Side-chain swaps in a nanobody against a CARDB domain-containing protein

A surface of strands and loops, where charged side chains lie among hydrophobic ones, poses a double problem: a binder must cover the nonpolar patches while compensating the polar groups it takes away from water. The target here is such a site on a CARDB domain-containing protein from unclassified Diapherotrites, and the binder is a nanobody. All structures and effects on binding described here are computed, not measured.

Target sequence, possibly one domain of the protein: MPGLNIKTNLFPYRLKLRNREPIRLDFTIANNGVKPKLVSFSLELPPQLGLDKAGMNRVIRKKLPNKMAPGETVKFSYDIFPSKVVETGEYTALLNVSEHFGNYDYELENKNEQVTIRVED

Starting nanobody: QVQLQESGGGLVQAGGSLRLSCAASGRTSSIYSMGWFRKAPGKEREFVAAINVSGGRTYYADSVKGRFAFSRDNAKNTVYLQMNSLKPEDTAVYYCVAFGDPGATVFSSQTADYWGQGTQVTVSS

Folding the sequences together gives this model.
């Protein structure tokens, strides 16, 4: 995906089962190209993690309401919660960012970013 | 479809207070956060405050921290913004907004899914 840049960060980068506090996933999507871009993304968490404390939501699908202008950066931030059944180990969240042509029915390209979430005692 | 209806705007003297209300109707199960943006003459829309509707966590722009307080009534799908110690620079059209992203902790015009019609707040010196 020429011209779209994605950066991800976790704060903290380790999820502690002892306190079970959520961690925060930050990411940015930047249009470094020369044309306005119609952008969507999806964020999917593994079954052991959730976007709420109850674990009822694990997927975000977002269509940006306006095209991203050349040079525009949009920041996103989501809390990630441990499920009751999560154990220590590494888990993968999937961030897919798509560029569209004309409207959201027509995808030009997408890029998958894997975010490793480490769960510890 | 979600509809948002603001109320509580008006004219107030500097140092005074107003309480804004926003009632959501329609497909309210798709709303995870509600908040406020404002538009002053000659300025771009500015994030003011948001509240997570399930957890009650609140977020404020630095310009309003300590002066504005957010609350909600989940039974009525209504949020409130108590605005204290108002200044002339708080004069704006205040828009209620709703966000369909579970777990979101950053709020922008690119992430606001639904917008109200706006209510005018005018703070005189």
């Amino acid at each position: 995906m020429p011209g779209l840049n994605i950066k991800t960060n976790l704060f903290p980068y380790r999820l502690k089962l002892r306190n079970r506090e959520p961690i925060r996933l930050d990411f940015t999507i930047a249009n470094n190209g020369v044309k306005p871009k119609l952008v969507s993304f999806s964020l999917e968490l593994p079954p052991q993690l959730g976007l709420d404390k109850a674990g009822m939501n694990r997927v975000i699908r977002k269509k940006l309401p306006n095209k991203m202008a050349p040079g525009e950066t949009v920041k996103f931030s989501y809390d990630i919660f441990p499920s009751k059944v999560v154990e220590t180990g590494e888990y993968t969240a999937l961030l897919n960012v798509s560029e569209h042509f004309g409207n959201y029915d027509y995808e030009l390209e997408n890029k998958n970013e894997q975010v490793t979430i480490r769960v510890e005692d | 479809q979600v509809q948002l209806q603001e109320s509580g705007g008006g004219l107030v003297q500097a140092g005074g207070s107003l309480r804004l209300s926003c009632a959501a109707s329609g497909r309210t199960s798709s709303i995870y956060s509600m908040g406020w943006f404002r538009k002053a003459p000659g300025k771009e829309r500015e994030f003011v405050a948001a509240i997570n509707v399930s957890g009650g966590r609140t977020y404020y722009a630095d310009s309003v921290k300590g002066r504005f307080a957010f609350s909600r009534d989940n039974a009525k799908n209504t949020v409130y913004l108590q605005m204290n110690s108002l200044k002339p620079e708080d004069t704006a059209v205040y828009y209620c907004v709703a966000f369909g992203d579970p777990g979101a902790t950053v709020f922008s015009s690119q992430t606001a899914d639904y917008w109200g019609q706006g209510t005018q707040v005018t703070v005189s010196s």

Numbering is sequential along each chain and follows no antibody scheme. The starting nanobody binds in the model mainly through its CDR3 loop, whose backbone pairs with target Ser77 and Asp79. Each step applies its swaps to the current lead, the best nanobody so far.

The first step, p.Gly55Ser/p.Tyr59Phe, alters two CDR2 residues that make no lasting contact with the target. The predicted effect is positive, and both swaps enter the current lead. Neither new residue engages the target steadily, although binder Gln110 now rests against target Asn66. The benefit may be indirect and cannot be assigned to either swap.

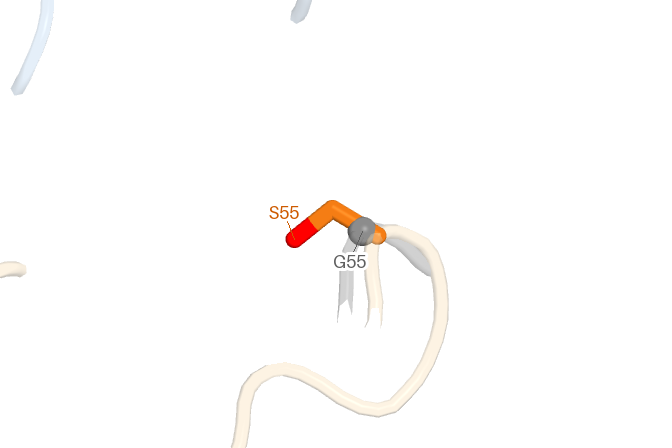
The p.Gly55Ser swap, with old in gray and new in orange; target residues, blue in other close-ups, are too distant to appear. Here and below, any dashes link polar atoms that lie close in one sampled model; the text goes by what most predictions agree on, which may be fewer bonds.

Next, p.Val106Ser replaces a CDR3 valine lying against target Lys75 and Ser77. The modelled interaction gets stronger, and the swap is carried forward. Ser106 still touches target Ser77 and hydrogen-bonds to the backbone of both residues, while binder Thr105 loses a bond to the Ser77 side chain. A small hydroxyl probably suits this exposed backbone better than valine's methyl groups.

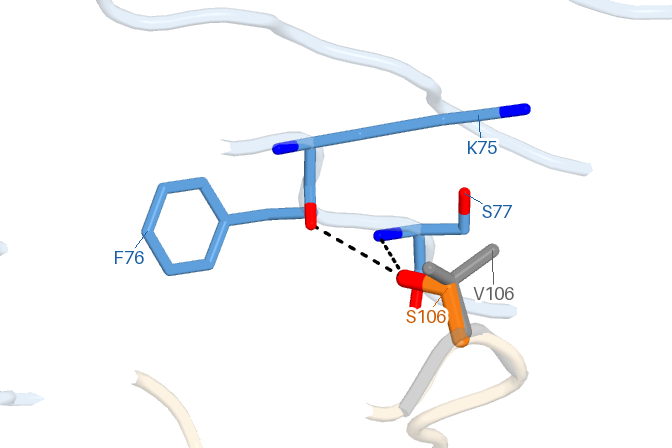
The p.Val106Ser swap beside target Lys75, Phe76 and Ser77.

Binder Gly103 shares a backbone hydrogen bond with target Asp79, and p.Gly103Arg gives it a long, charged side chain. This is predicted to weaken binding greatly. No reliable bound arrangement emerges, which suggests that the position lacks room or needs glycine's backbone freedom.

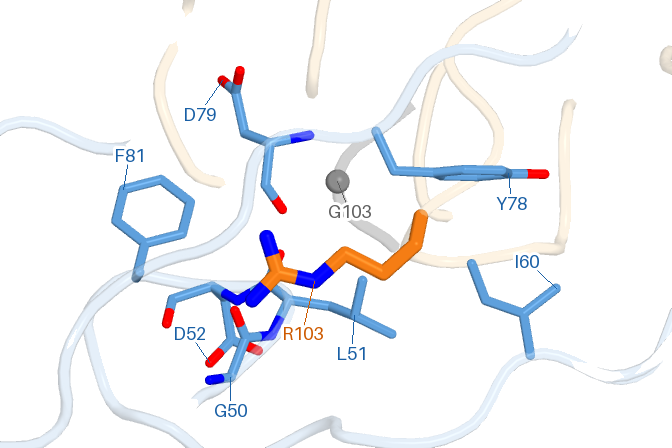
The p.Gly103Arg swap, overlaid on the earlier pose near target Leu51, Ile60, Tyr78 and Asp79.

In p.Ala104Arg/p.Gln110Arg, the outgoing alanine touches target Tyr78. The glutamine lies against target Leu64, Asn66 and Val74 and hydrogen-bonds to Glu72 and the Asn66 backbone. The predicted effect is negative. Arg110 forms a salt bridge with target Glu72, and Arg104 hydrogen-bonds to target Tyr78 but sits near the positive Lys62. Repulsion there may contribute, though either swap could carry the cost.

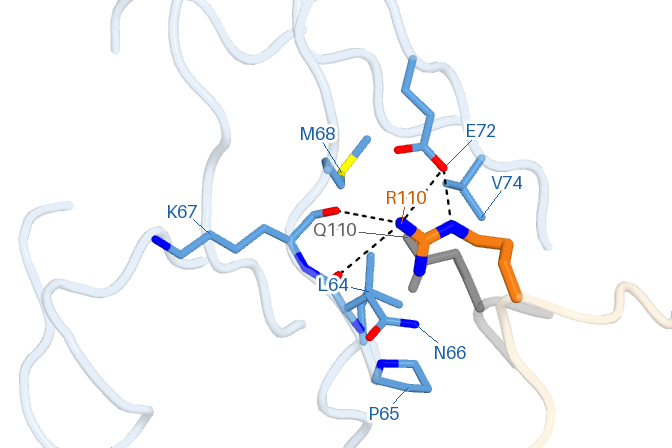
The p.Gln110Arg swap with target Asn66, Lys67, Glu72 and Val74.

The step p.Gly103Ser/p.Thr111Asp changes the glycine paired with target Asp79 and a threonine that touches target Phe76 and bonds through its backbone to Lys62. The modelled interaction gets much weaker. The nanobody cannot be placed with confidence, so contacts offer no explanation. Crowding at 103 and a charge beside the aromatic ring are both plausible causes.

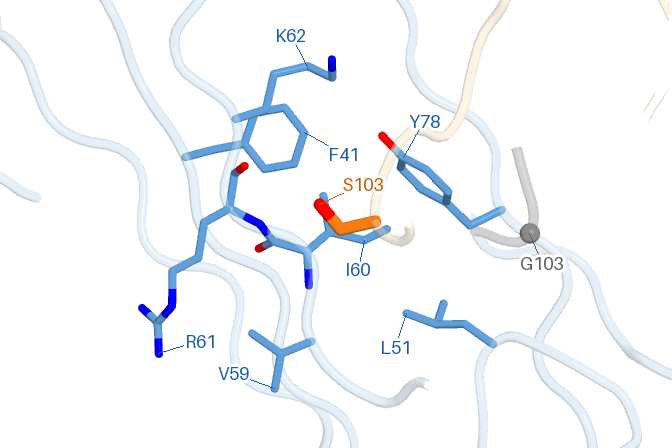
The p.Gly103Ser swap, superimposed on the earlier pose with target Leu51, Ile60 and Tyr78.

With p.Thr105Val/p.Phe107Thr, the binder exchanges a threonine that hydrogen-bonds to the target's Ser77 backbone and touches Asp79, plus a phenylalanine with no stable target contact. The pair is predicted to diminish binding sharply, and the binding geometry becomes uncertain. The lost hydroxyl may matter, or Phe107 may support the loop's shape.

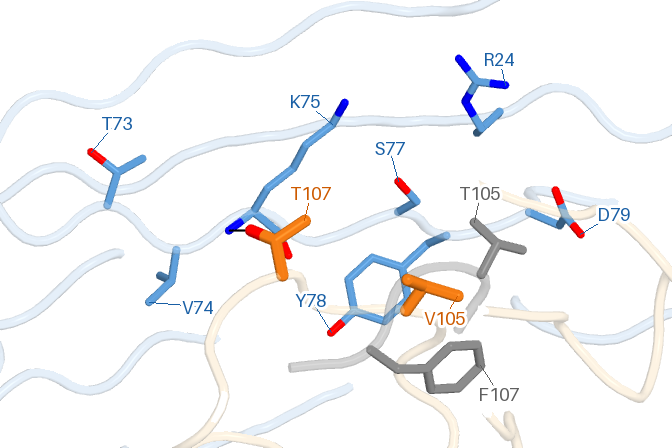
The p.Thr105Val/p.Phe107Thr swaps near target Arg24, Lys75, Ser77 and Asp79.

On its own, p.Thr105Arg replaces that same threonine beside target Ser77 and Asp79. The predicted effect is strongly negative. Arg105 keeps the backbone pairing and forms a salt bridge with target Asp79, but it approaches target Arg24 and lacks threonine's additional bond to the Ser77 backbone. Binder Tyr32 also loses its packing against target Asn57. Repulsion and these losses probably outweigh the new ion pair.

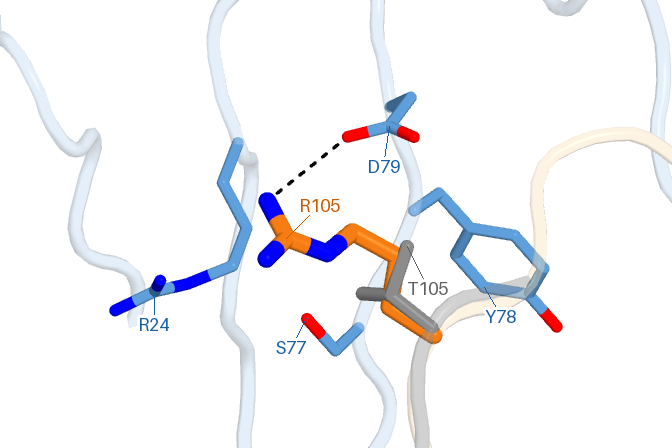
The p.Thr105Arg swap among target Arg24, Ser77, Tyr78 and Asp79.

Binder Pro102 nestles against target Leu51, Asn57 and Ile60, and p.Pro102Ala removes its ring. The modelled interaction gets weaker. Ala102 reaches only Asn57, and binder Thr105 loses a bond to the target's Ser77 backbone. Proline likely supplies both hydrophobic contact and loop rigidity.

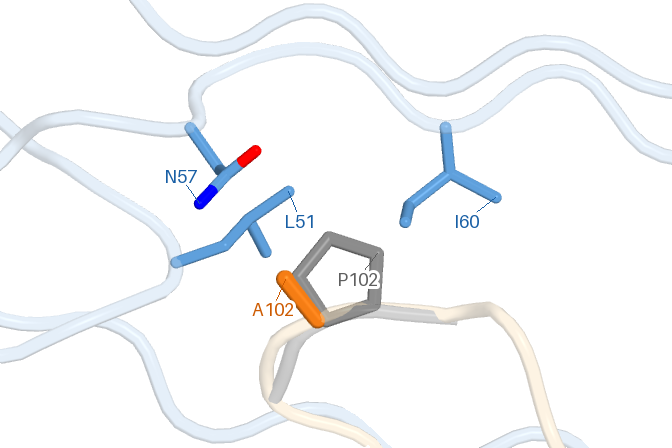
The p.Pro102Ala swap facing target Leu51, Asn57 and Ile60.

The step p.Gly103Trp/p.Ser106Thr enlarges both the glycine bonded to target Asp79 and the serine bonded to the backbone of target Lys75 and Ser77. It is predicted to weaken binding severely and yields no dependable complex. Tryptophan's bulk is the likelier cause, given the result with arginine at 103, but its effect is not isolated.

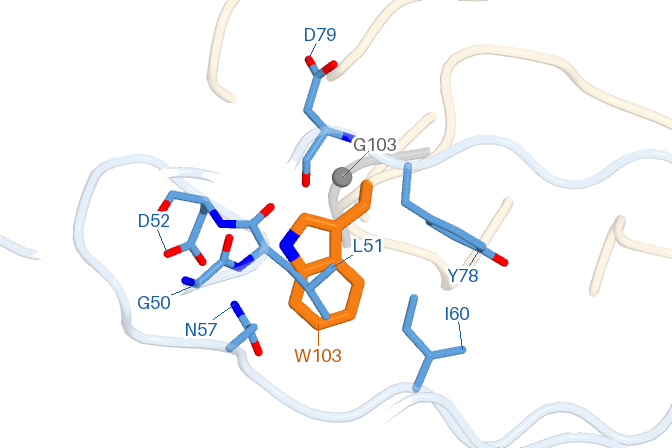
The p.Gly103Trp swap, laid onto the earlier pose near target Leu51, Asp52, Ile60 and Tyr78.

In p.Gly103Ala/p.Ser109Asp, the glycine opposite target Asp79 gains a methyl group, and a serine that only grazes target Pro65 and Asn66 becomes acidic. The predicted effect is large and negative, with no trustworthy placement. Even a methyl group may be too much at 103, although the added charge could also be responsible.

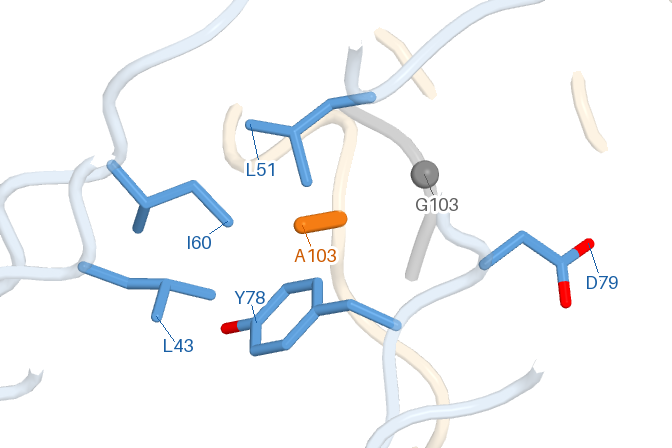
The p.Gly103Ala swap, overlaid on the earlier pose with target Leu51, Ile60, Tyr78 and Asp79.

Binder Asp101 forms a salt bridge with target Lys62 and a hydrogen bond with target Tyr78; p.Asp101Asn keeps its size but removes its charge. The modelled interaction gets far weaker. Asn101 lies against target Ile60 and Tyr78 with neither polar link, which points to the carboxylate as the important feature.

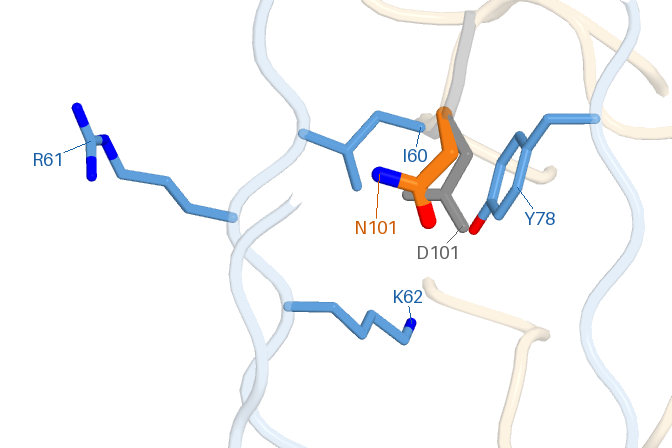
The p.Asp101Asn swap beside target Ile60, Lys62 and Tyr78.

The swap p.Thr105Asn puts an amide in place of the threonine that meets target Ser77 and Asp79. It is predicted to diminish binding. Asn105 retains the backbone pairing, touches target Arg24 and hydrogen-bonds to Asp79. As with arginine, however, the additional bond to the target's Ser77 backbone disappears, as does binder Tyr32's packing against target Asn57. Threonine's short reach to the backbone seems to fit better.

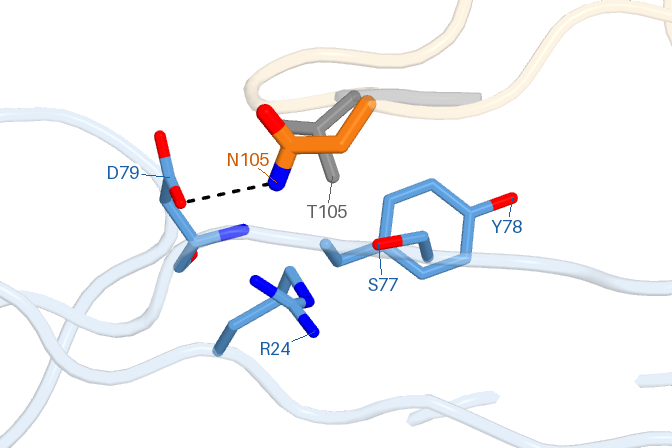
The p.Thr105Asn swap with target Arg24, Ser77 and Asp79.

With p.Pro102Val/p.Gln110Ile, branched hydrocarbons replace the proline on target Leu51, Asn57 and Ile60 and the glutamine bonded to target Asn66 and Glu72. The predicted effect is strongly negative. No well-defined complex results, perhaps because the loop loses proline's constraint and glutamine's hydrogen bonds together.

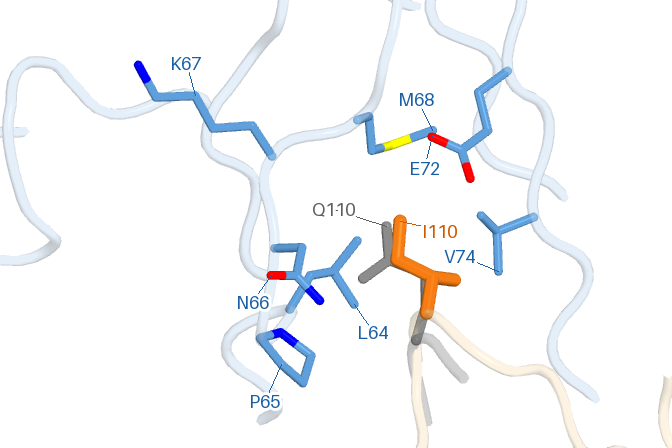
The p.Gln110Ile swap near target Leu64, Asn66, Glu72 and Val74.

Binder Ser108 only brushes target Val74, and p.Ser108Asp places a carboxylate there. This is predicted to weaken binding greatly, leaving the nanobody's position unresolved. So slight a contact does not explain the loss; the charge may be costly to desolvate or may disturb the loop.

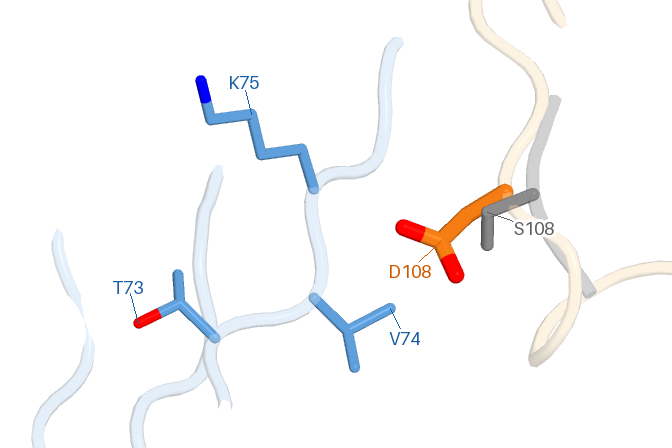
The p.Ser108Asp swap alongside target Thr73, Val74 and Lys75.

The step p.Thr105Arg/p.Gln110Ser lengthens the residue at target Ser77 and Asp79 and shortens the one bonded to target Asn66 and Glu72. The modelled interaction gets much weaker. Arg105 again pairs with target Asp79 close to Arg24, while Ser110 scarcely reaches glutamine's former partners. Because the arginine is very costly alone, the serine's share is unclear.

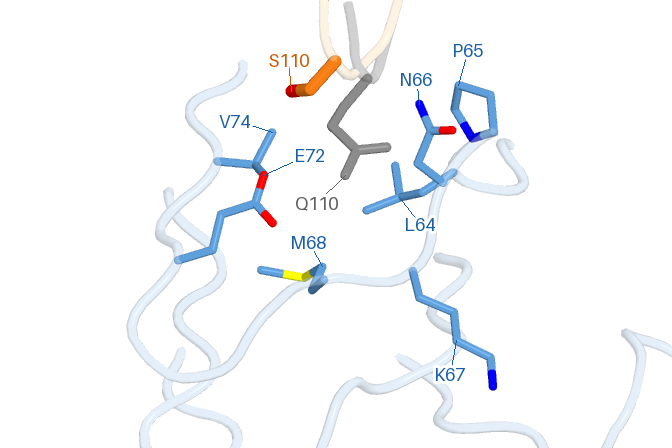
The p.Gln110Ser swap with target Pro65, Asn66, Glu72 and Val74.

In p.Ser106Val/p.Gln110Arg, the serine bonded to the target's Lys75 and Ser77 backbone reverts to valine, and arginine replaces the glutamine at target Asn66 and Glu72. The pair is predicted to diminish binding markedly. Val106 loses serine's hydrogen bonds, while Arg110 bonds to the backbone of target Asn66 and Lys67 and forms a salt bridge with Glu72. The reversion probably explains part of the loss, which the arginine does not offset.

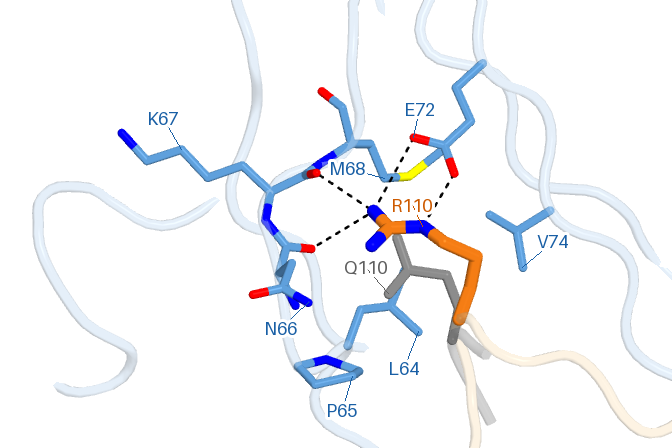
The p.Gln110Arg swap beside target Asn66, Lys67 and Glu72.

The step p.Arg57Ile/p.Thr105Asn changes a CDR2 arginine that forms a salt bridge with target Asp79, along with the threonine at target Ser77. The predicted effect is large and negative. Binder Ile57 makes no lasting contact, and Asn105 again hydrogen-bonds to target Asp79. Since p.Thr105Asn alone costs less, the arginine's salt bridge probably contributes to the interface.

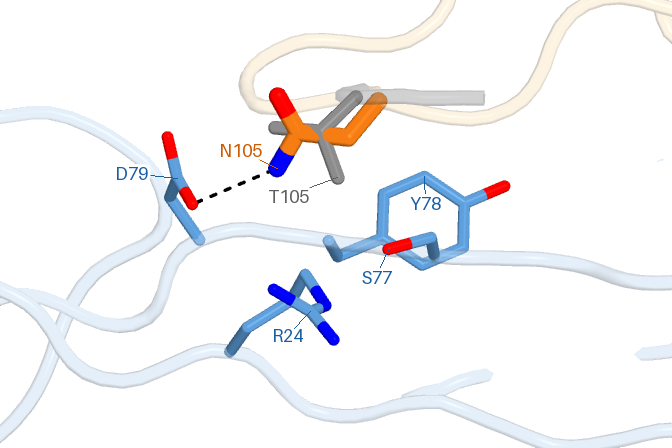
The p.Thr105Asn swap among target Arg24, Ser77, Tyr78 and Asp79.

The best design overall carries p.Gly55Ser/p.Tyr59Phe/p.Val106Ser. Together these swaps are predicted to boost binding greatly over the start, and the interface is modelled with moderate confidence.

Final nanobody: QVQLQESGGGLVQAGGSLRLSCAASGRTSSIYSMGWFRKAPGKEREFVAAINVSSGRTFYADSVKGRFAFSRDNAKNTVYLQMNSLKPEDTAVYYCVAFGDPGATSFSSQTADYWGQGTQVTVSS

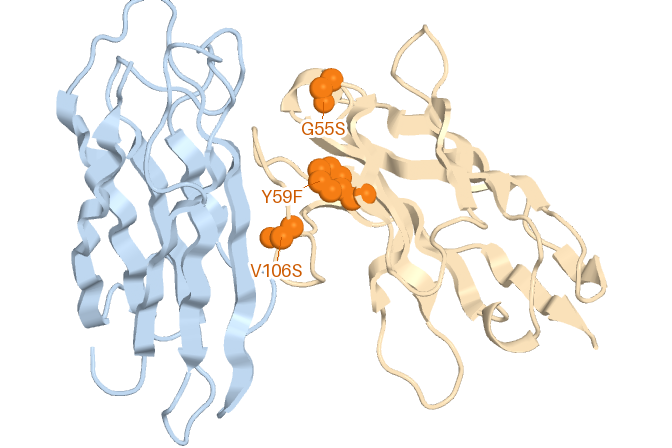
The whole final complex, with the target pale blue, the binder pale orange and side chains that differ from the start as orange spheres.

The predictions favor a CDR3 that lies closely along the target strand from Lys75 to Asp79 and satisfies its backbone. On the binder, that means glycine at 103 and short hydroxyl side chains, threonine at 105 and serine at 106. They also favor a carboxylate at 101 for target Lys62 and Tyr78, proline at 102 for target Leu51 and Ile60, and probably arginine at 57 for target Asp79. Binder Ala104, Gln110 and Thr111 are reasonable to keep, though they change only in paired swaps. Binder Tyr32 and Asp113 add untested contacts with target Asn57 and Lys62, respectively. The predictions argue against a side chain at 103, neutralizing 101, an aspartate at 108, and positive charge near target Arg24 or, less certainly, Lys62. At this site, they favor keeping hydrogen bonds to the target backbone over trading them for a new salt bridge.